# Nanobody mutations against a DUF6894 domain-containing protein

Target, a DUF6894 domain-containing protein: MKRYFFDLRDGDELTPDDEGLELSTMEAVQEEAARSLADMARDASRRPHNGAGHRMAIEVRDDTGPVLQAKFTFQIDRLKH

Starting nanobody (numbered sequentially, like the target): QVQLVESGGGVVQTGDSLMLSCTVSGHTFYKYSVGWFRQTPRKQREFVAAIKGFLDYTIYGNSVKGRFTVSRDNAKNMVYLRMNSLKPEDTAVYFCAVASFSVRLKDLEEKADYWGQGTQVTVSS

Folding the sequences together gives this model.
Amino acid sequence: MKRYFFDLRDGDELTPDDEGLELSTMEAVQEEAARSLADMARDASRRPHNGAGHRMAIEVRDDTGPVLQAKFTFQIDRLKH
Amino acid sequence: QVQLVESGGGVVQTGDSLMLSCTVSGHTFYKYSVGWFRQTPRKQREFVAAIKGFLDYTIYGNSVKGRFTVSRDNAKNMVYLRMNSLKPEDTAVYFCAVASFSVRLKDLEEKADYWGQGTQVTVSS
Repeated sequence: MKRYFFDLRDGDELTPDDEGLELSTMEAVQEEAARSLADMARDASRRPHNGAGHRMAIEVRDDTGPVLQAKFTFQIDRLKH
Repeated sequence: QVQLVESGGGVVQTGDSLMLSCTVSGHTFYKYSVGWFRQTPRKQREFVAAIKGFLDYTIYGNSVKGRFTVSRDNAKNMVYLRMNSLKPEDTAVYFCAVASFSVRLKDLEEKADYWGQGTQVTVSS
């Protein structure tokens, strides 16, 4: 068991996780990050977005520093008219 | 600018189950942790349960642990409080409140950004 912190990245805005979650395997850490990112992406797709792209991530760290990140880029390119 | 609406309150009998809902309007629901609190006229507000923003992390007050379950449905922007084995002592107005994901759940009451108006739960003997 080790404590991991799941910081939210939304473009340039970072919301740090001060609480963290105890997990026993890197597979569990990866699953939690992926689930969390999917929720972020679903919510983001409901909002109007303009511009070249919108980057979102779950940036995971432990007590010694960064561990992994899961990323999503949302971009709509109009191909007609 | 977030609005919270509790629903599902009512009058039930001792031993019954009831499910409360908290609907969180506005965008960026995933960035909020949600707590449930309850209030009677004679007692100070009591912490019931809380769930972290997008993480699978919950905490419960000692008086409800094992009987109540908090959960969330991010697709519907809703948080639920399932109350089993209800007792007359559970009679109260139940409120939901939200704070930024960055706030520890133990600090949620003190640092809540928004509160709902409450829903009455009455448990008869």

None of these binders has been made or assayed; all structures and binding effects are predictions.

## 1. Candidate F54R/S102T

Binder F54, in CDR2, packs against target F6, L8, S36 and I58, while binder S102, in CDR3, grazes target T15, P16 and D18. The predicted effect of F54R/S102T on binding is unfavorable, so the starting sequence remains the working design. The candidate has no reliable docked structure. A charged arginine probably suits this largely nonpolar patch poorly, although the threonine may also contribute.

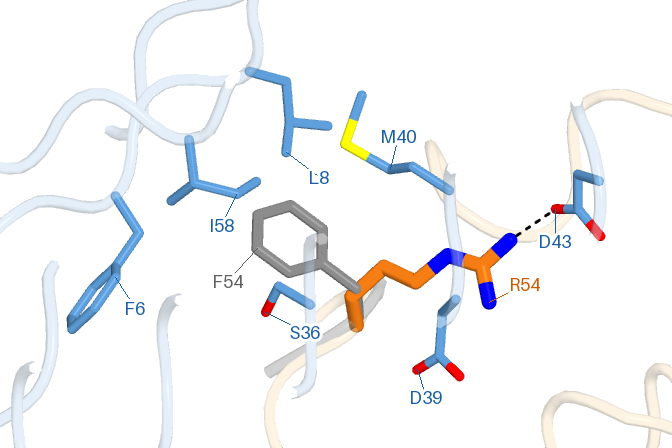
F54R beside target F6, L8, S36 and I58, with the old side chain in gray, the new one in orange and target residues in blue. These views use one predicted model apiece and draw its polar contacts as dashes; the discussion ignores those that don't recur across predictions.

## 2. Candidate Y30N/S102Y

In CDR1, binder Y30 lies against target L8, M40 and D43; binder S102 sits at the margin of target T15, P16 and D18. Predicted binding with Y30N/S102Y worsens, and the pair is dropped. Its placement on the target is uncertain. Asparagine may be too small and polar to cover the target's leucine and methionine, or tyrosine too bulky at 102.

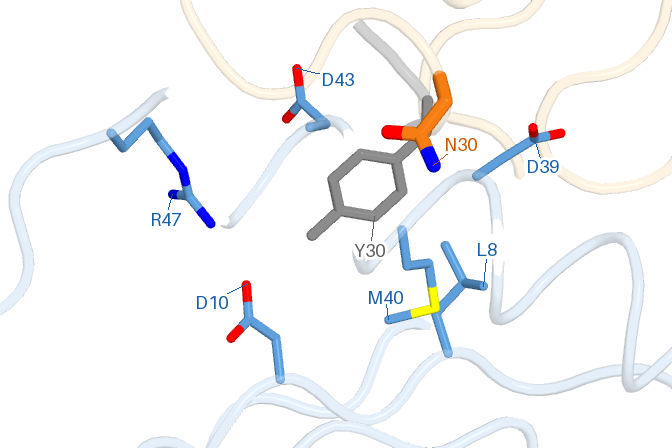
Y30N, overlaid on the earlier design's pose, near target L8, M40 and D43.

## 3. Candidate F101Y

Binder F101, in CDR3, rests on target L8, T15 and D17. After F101Y, the binder is predicted to hold the target more tightly than the working design does, and the mutation is kept. Tyrosine preserves the packing and adds a hydrogen bond to the backbone of target F6, while binder F54 loses its contact with that residue. The likely benefit is a hydroxyl that reaches a strand's main chain without sacrificing the ring.

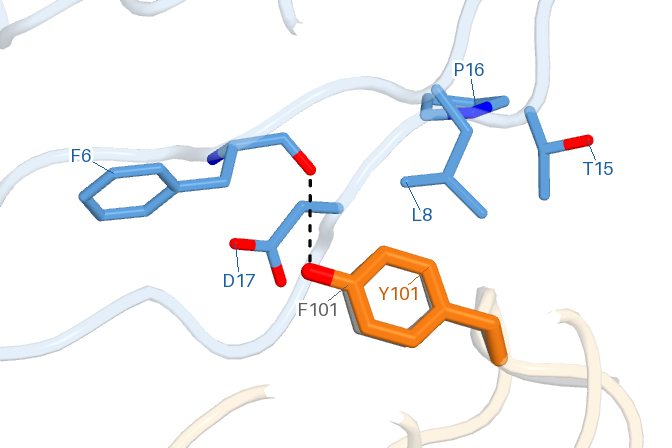
F101Y with target F6, L8, T15 and D17.

## 4. Candidate T28S/Y101D

Binder T28, in CDR1, brushes target D43, and binder Y101 bonds to the target F6 backbone while packing on target L8, T15 and D17. The predicted effect of T28S/Y101D is strongly unfavorable, and neither mutation is retained. No dependable complex emerges. Aspartate is the likelier cause, since it removes the ring and brings negative charge toward target D17, but it is not examined alone.

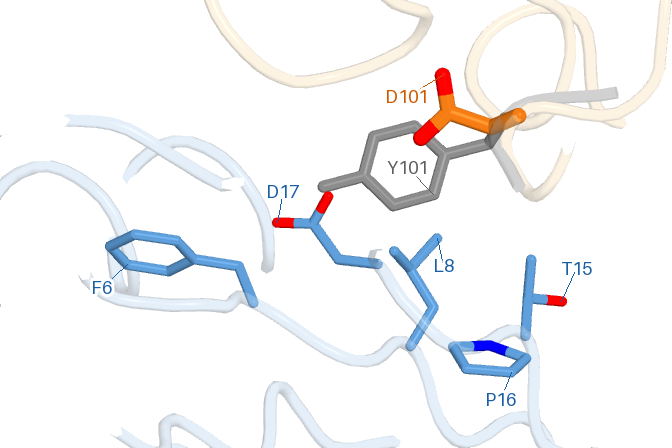
Y101D among target F6, L8, T15 and D17.

## 5. Candidate Y101H/S102V

These CDR3 mutations replace binder Y101, seated between target F6, L8, T15 and D17, and binder S102, which skims target T15, P16 and D18. Modelled binding with Y101H/S102V worsens sharply, leaving the working design unchanged. The binding mode is unresolved. Histidine may be too short to reach the target backbone as tyrosine does, and the branched valine could add to the loss.

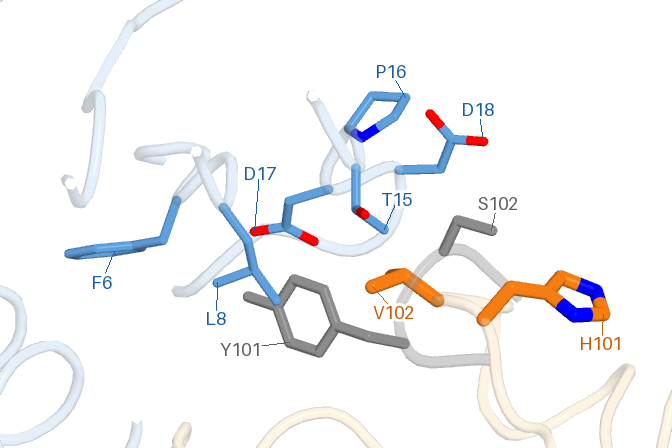
Y101H/S102V, superposed on the earlier design's pose, with target F6, L8 and T15 through D18.

## 6. Candidate F29M/R104G

Binder F29, in CDR1, has marginal contact with target D43, and binder R104, in CDR3, packs along target D18 and E19. After F29M/R104G, the predicted grip is looser than the working design's, and the candidate is set aside. M29 makes no lasting contact, G104 only grazes target E19, and binder H27 loses its packing on target R47. Removing a long, positive side chain from an acidic loop plausibly hurts, though the CDR1 change may matter too.

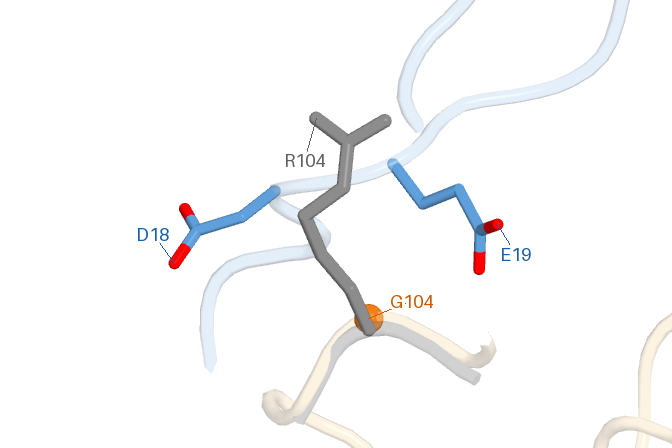
R104G next to target D18 and E19.

## 7. Candidate Y57L/S102Q

Binder Y57, in CDR2, covers target E19 and L21, while binder S102 scarcely meets target T15, P16 and D18. Y57L/S102Q is predicted to have a favorable effect and joins the working design. L57 keeps the tyrosine's packing partners. Q102 packs on target P16 and D18 and hydrogen-bonds to D18, including a link between the backbones, while binder framework residue N74 loses its bond to target D39. Glutamine's reach and polar amide offer a reasonable explanation, but leucine may share the credit.

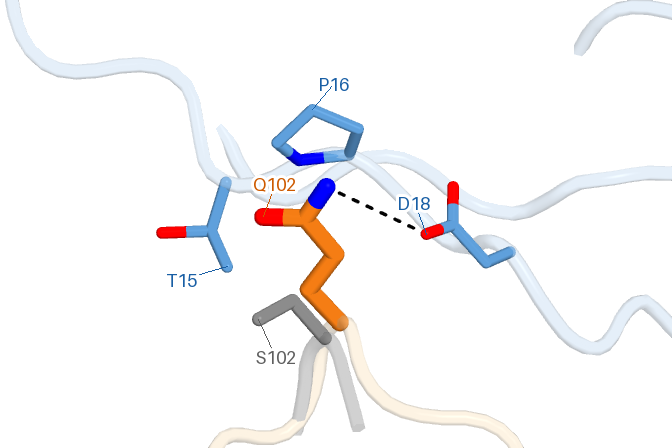
S102Q alongside target T15, P16 and D18.

## 8. Candidate D56H/Y101I

Binder D56, in CDR2, now only skirts target L21, E32 and R35; binder Y101 retains its packing and its bond to the target F6 backbone. Predicted binding with D56H/Y101I worsens, so both are discarded. H56 hydrogen-bonds to target E32 and R35, but I101 packs only on target T15. Elsewhere, binder T28 and N74 gain hydrogen bonds, binder Y30 and K31 lose polar contacts, and binder K52 switches its salt bridge from target D17 to E19. The loss of tyrosine probably outweighs the new bonds.

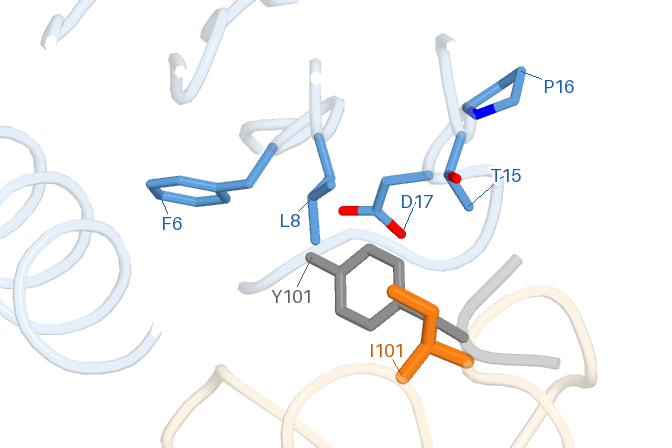
Y101I with target F6, L8, T15 and D17.

## 9. Candidate Q102F

Binder Q102 lies along target P16 and D18 and hydrogen-bonds to the latter. After Q102F, the binder is expected to hold on far more loosely than the working design, which keeps its glutamine. The candidate cannot be placed with confidence. A rigid ring with no hydrogen-bonding group appears ill suited to this acidic loop, consistent with a useful role for glutamine in candidate 7.

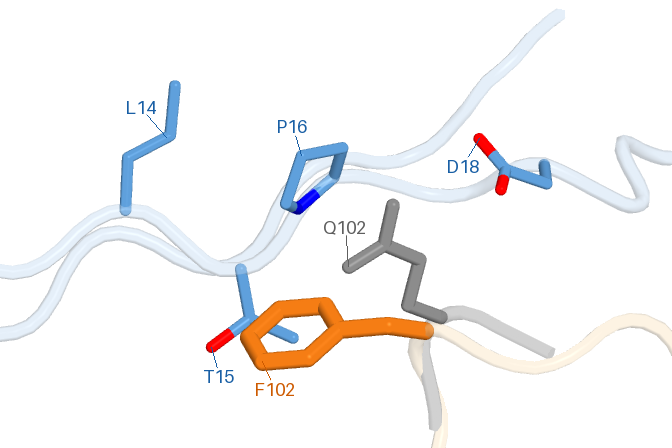
Q102F, overlaid on the earlier design's pose, near target T15, P16 and D18.

## 10. Candidate Y101F

This reversion removes the hydroxyl from binder Y101, which bonds to the target F6 backbone and packs on target L8, T15 and D17. The computed effect of Y101F is strongly unfavorable, and tyrosine stays. Phenylalanine keeps the packing but loses the bond. Binder K52 also trades target D17 for E19, and binder F54 shifts from target D39 and M40 toward I58. Together with candidate 3, this suggests that the hydroxyl anchors CDR3 and helps position the neighboring loop.

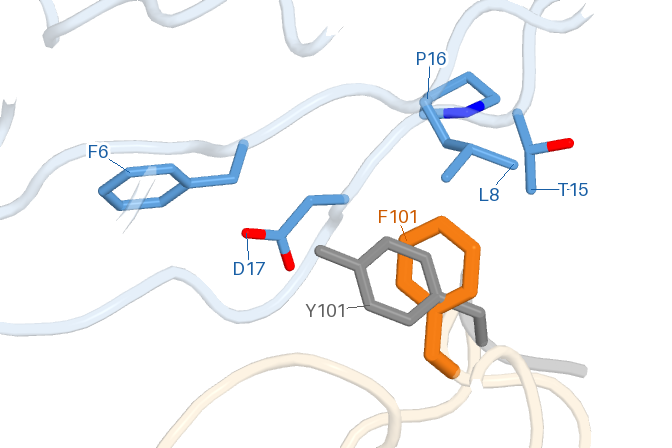
Y101F beside target F6, L8, T15 and D17.

## 11. Candidate K52L

Binder K52, in CDR2, forms a salt bridge with target D17 and packs against target E19. Predicted binding with K52L worsens greatly, and the mutation is rejected. No convincing bound arrangement is found. Leucine presumably leaves these target carboxylates facing a nonpolar group where they previously had a positive partner.

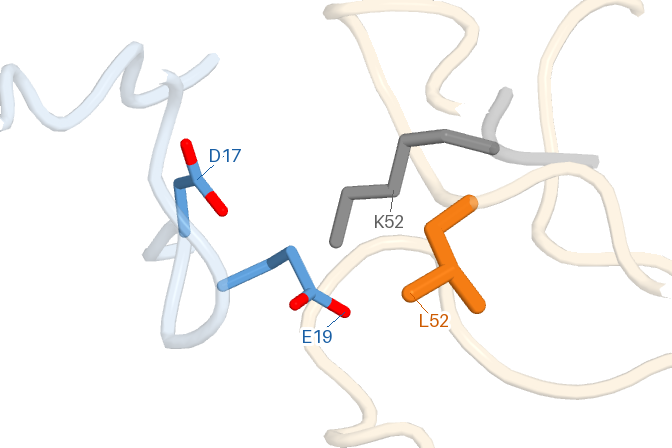
K52L, superposed on the earlier design's pose, with target D17 and E19.

## 12. Candidate Y101I/L105E

Binder Y101 contacts target F6, L8, T15 and D17, and binder L105, also in CDR3, makes a backbone hydrogen bond with target E19. After Y101I/L105E, the modelled hold is much looser than the working design's, and neither change is carried forward. The docked structure is unreliable. Isoleucine cannot supply the tyrosine's hydrogen bond and glutamate may be repelled by target E19, so either mutation could be responsible.

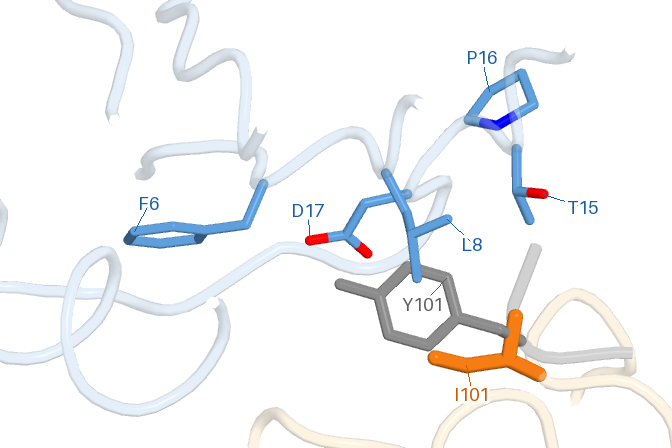
Y101I among target F6, L8, T15 and D17.

## 13. Candidate L105N

Here binder L105, with its backbone bond to target E19, is changed alone. L105N has a strongly unfavorable predicted effect, so leucine remains. The candidate has no well-defined position on the target. The contacts do not explain this, because asparagine could make the same backbone bond. The leucine side chain may instead support the shape of CDR3.

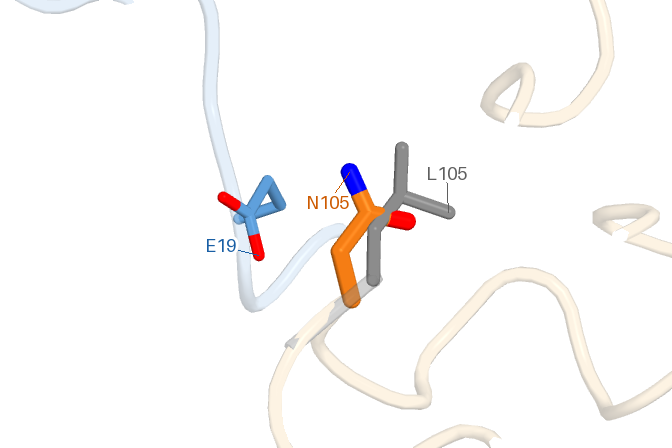
L105N near target E19.

## 14. Candidate F54L/D56T

In CDR2, binder F54 now packs on the target helix at S36, D39 and M40, and binder D56 lightly touches target L21, E32 and R35. Predicted binding with F54L/D56T improves, and this becomes the working design. L54 keeps the helix contacts and adds target L8, while T56 hydrogen-bonds to target E32 and R35. Binder N74 regains its bond to target D39, and binder Y30 loses one to target D10. Leucine may fit better between helix and strand, and threonine removes a like charge near target E32; their contributions are not separated.

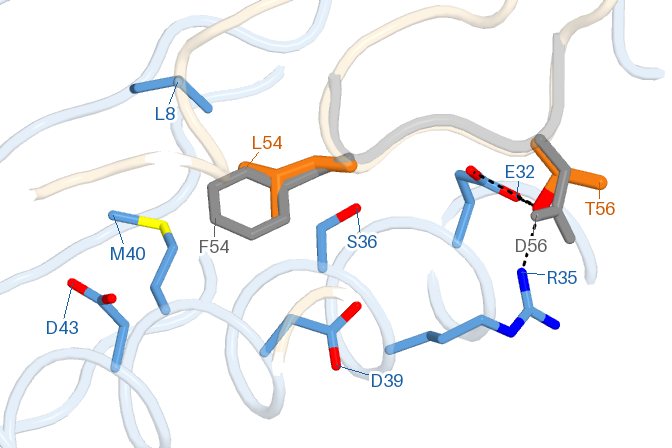
F54L/D56T with target L8, E32, R35, S36, D39 and M40.

## 15. Candidate Y30F/S33N

In CDR1, binder Y30 packs against target L8, M40 and D43, whereas binder S33 has no persistent target contact. After Y30F/S33N, the binder is predicted to hold on more tightly than the working design, and both mutations are adopted. F30 has the same packing partners, N33 remains off the interface, and binder K52 stops packing on target E19. No new contact accounts for the gain. Shedding a hydroxyl that no longer bonds to target D10 may help, as may an indirect effect of asparagine.

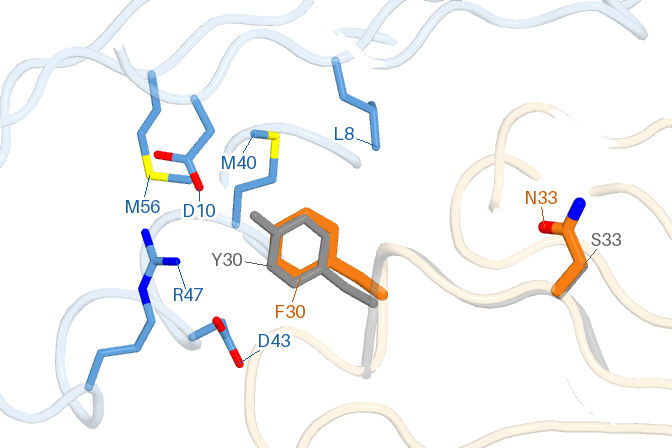
Y30F/S33N with target L8, D10, M40 and D43.

## 16. Candidate Y101R

Binder Y101 still joins a hydrogen bond to the target F6 backbone with packing on target L8, T15 and D17. The predicted effect of Y101R is unfavorable, and the working design stands. Arginine keeps the bond and the target L8 contact but no longer packs on target T15 or D17. Binder K31 and L54 gain contacts with target L8 and S36, respectively. The bond alone thus seems insufficient without the ring's packing.

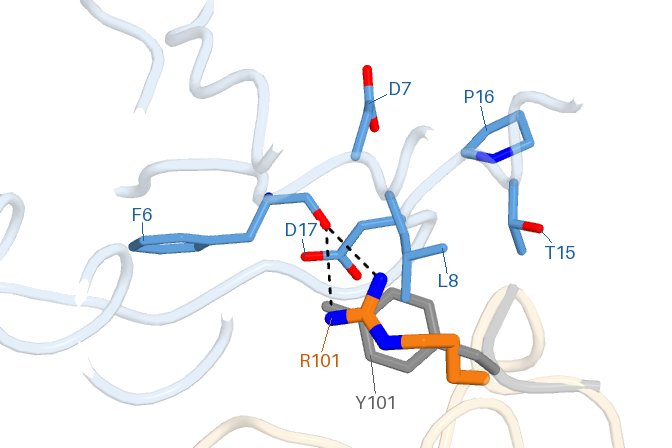
Y101R beside target F6, L8, T15 and D17.

## 17. Candidate L55F/T56P

In CDR2, binder L55 packs on target F6 and L21, and binder T56 hydrogen-bonds to target E32 and R35. Modelled binding with L55F/T56P worsens, and the pair is not kept. F55 extends the packing to target E32, which P56 merely brushes. Binder L54 loses contact with target D39, while binder K52 regains target E19. Proline has neither a hydroxyl nor a backbone NH, so lost hydrogen bonding is a likely cause, although phenylalanine is not cleared.

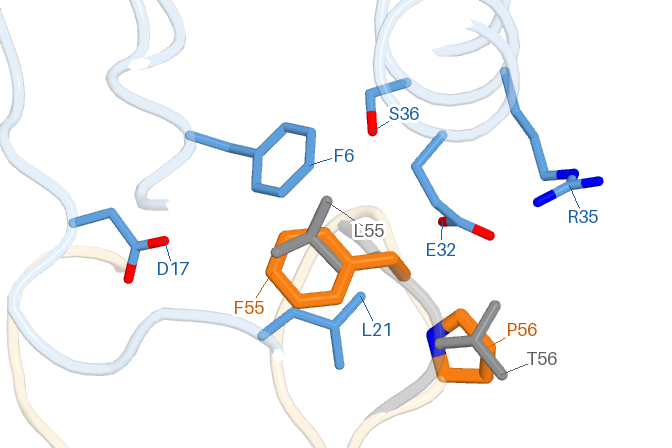
L55F/T56P with target F6, L21, E32 and R35.

## Final design and the target's preferences

The best design is candidate 15, which carries Y30F/S33N/F54L/D56T/Y57L/F101Y/S102Q. It is predicted to bind far better than the starting nanobody, with a confidently modelled interface.

Final sequence: QVQLVESGGGVVQTGDSLMLSCTVSGHTFFKYNVGWFRQTPRKQREFVAAIKGLLTLTIYGNSVKGRFTVSRDNAKNMVYLRMNSLKPEDTAVYFCAVASYQVRLKDLEEKADYWGQGTQVTVSS

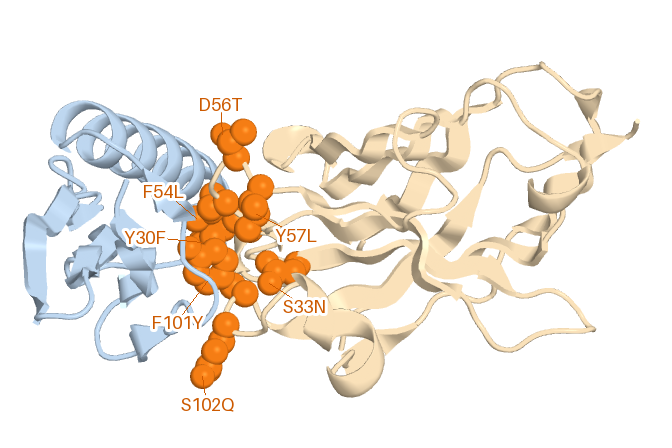
The final complex, with the target in pale blue, the binder in pale orange and the side chains that differ from the start as orange spheres.

The predictions favor nonpolar cover for the target's F6, L8, L21 and M40, supplied by binder F30, L54, L55 and L57. Binder position 101 has the clearest requirement: tyrosine, which both packs and bonds to the target F6 backbone, is preferred to phenylalanine or arginine, each of which does only part of that job.

Along the target's acidic D17 to E19 loop, the predictions favor binder K52 for its salt bridge, Q102 for hydrogen bonding and L105, possibly for loop shape. Binder R104 also appears worth keeping. At the target helix, a neutral hydrogen-bonding residue, binder T56, suits target E32 and R35. Binder H27, T28, K31, N74 and A75 complete the modelled interface, including K31's salt bridges to target D10 and E13, but their individual importance is not established.

The predictions argue most directly against replacing binder Y101, removing the charge at 52, or placing phenylalanine at 102 or asparagine at 105. On weaker evidence from paired mutations, they also disfavor a charge at 54, a small polar residue at 30, proline at 56, glycine at 104 and acidic side chains facing the target's acidic loop.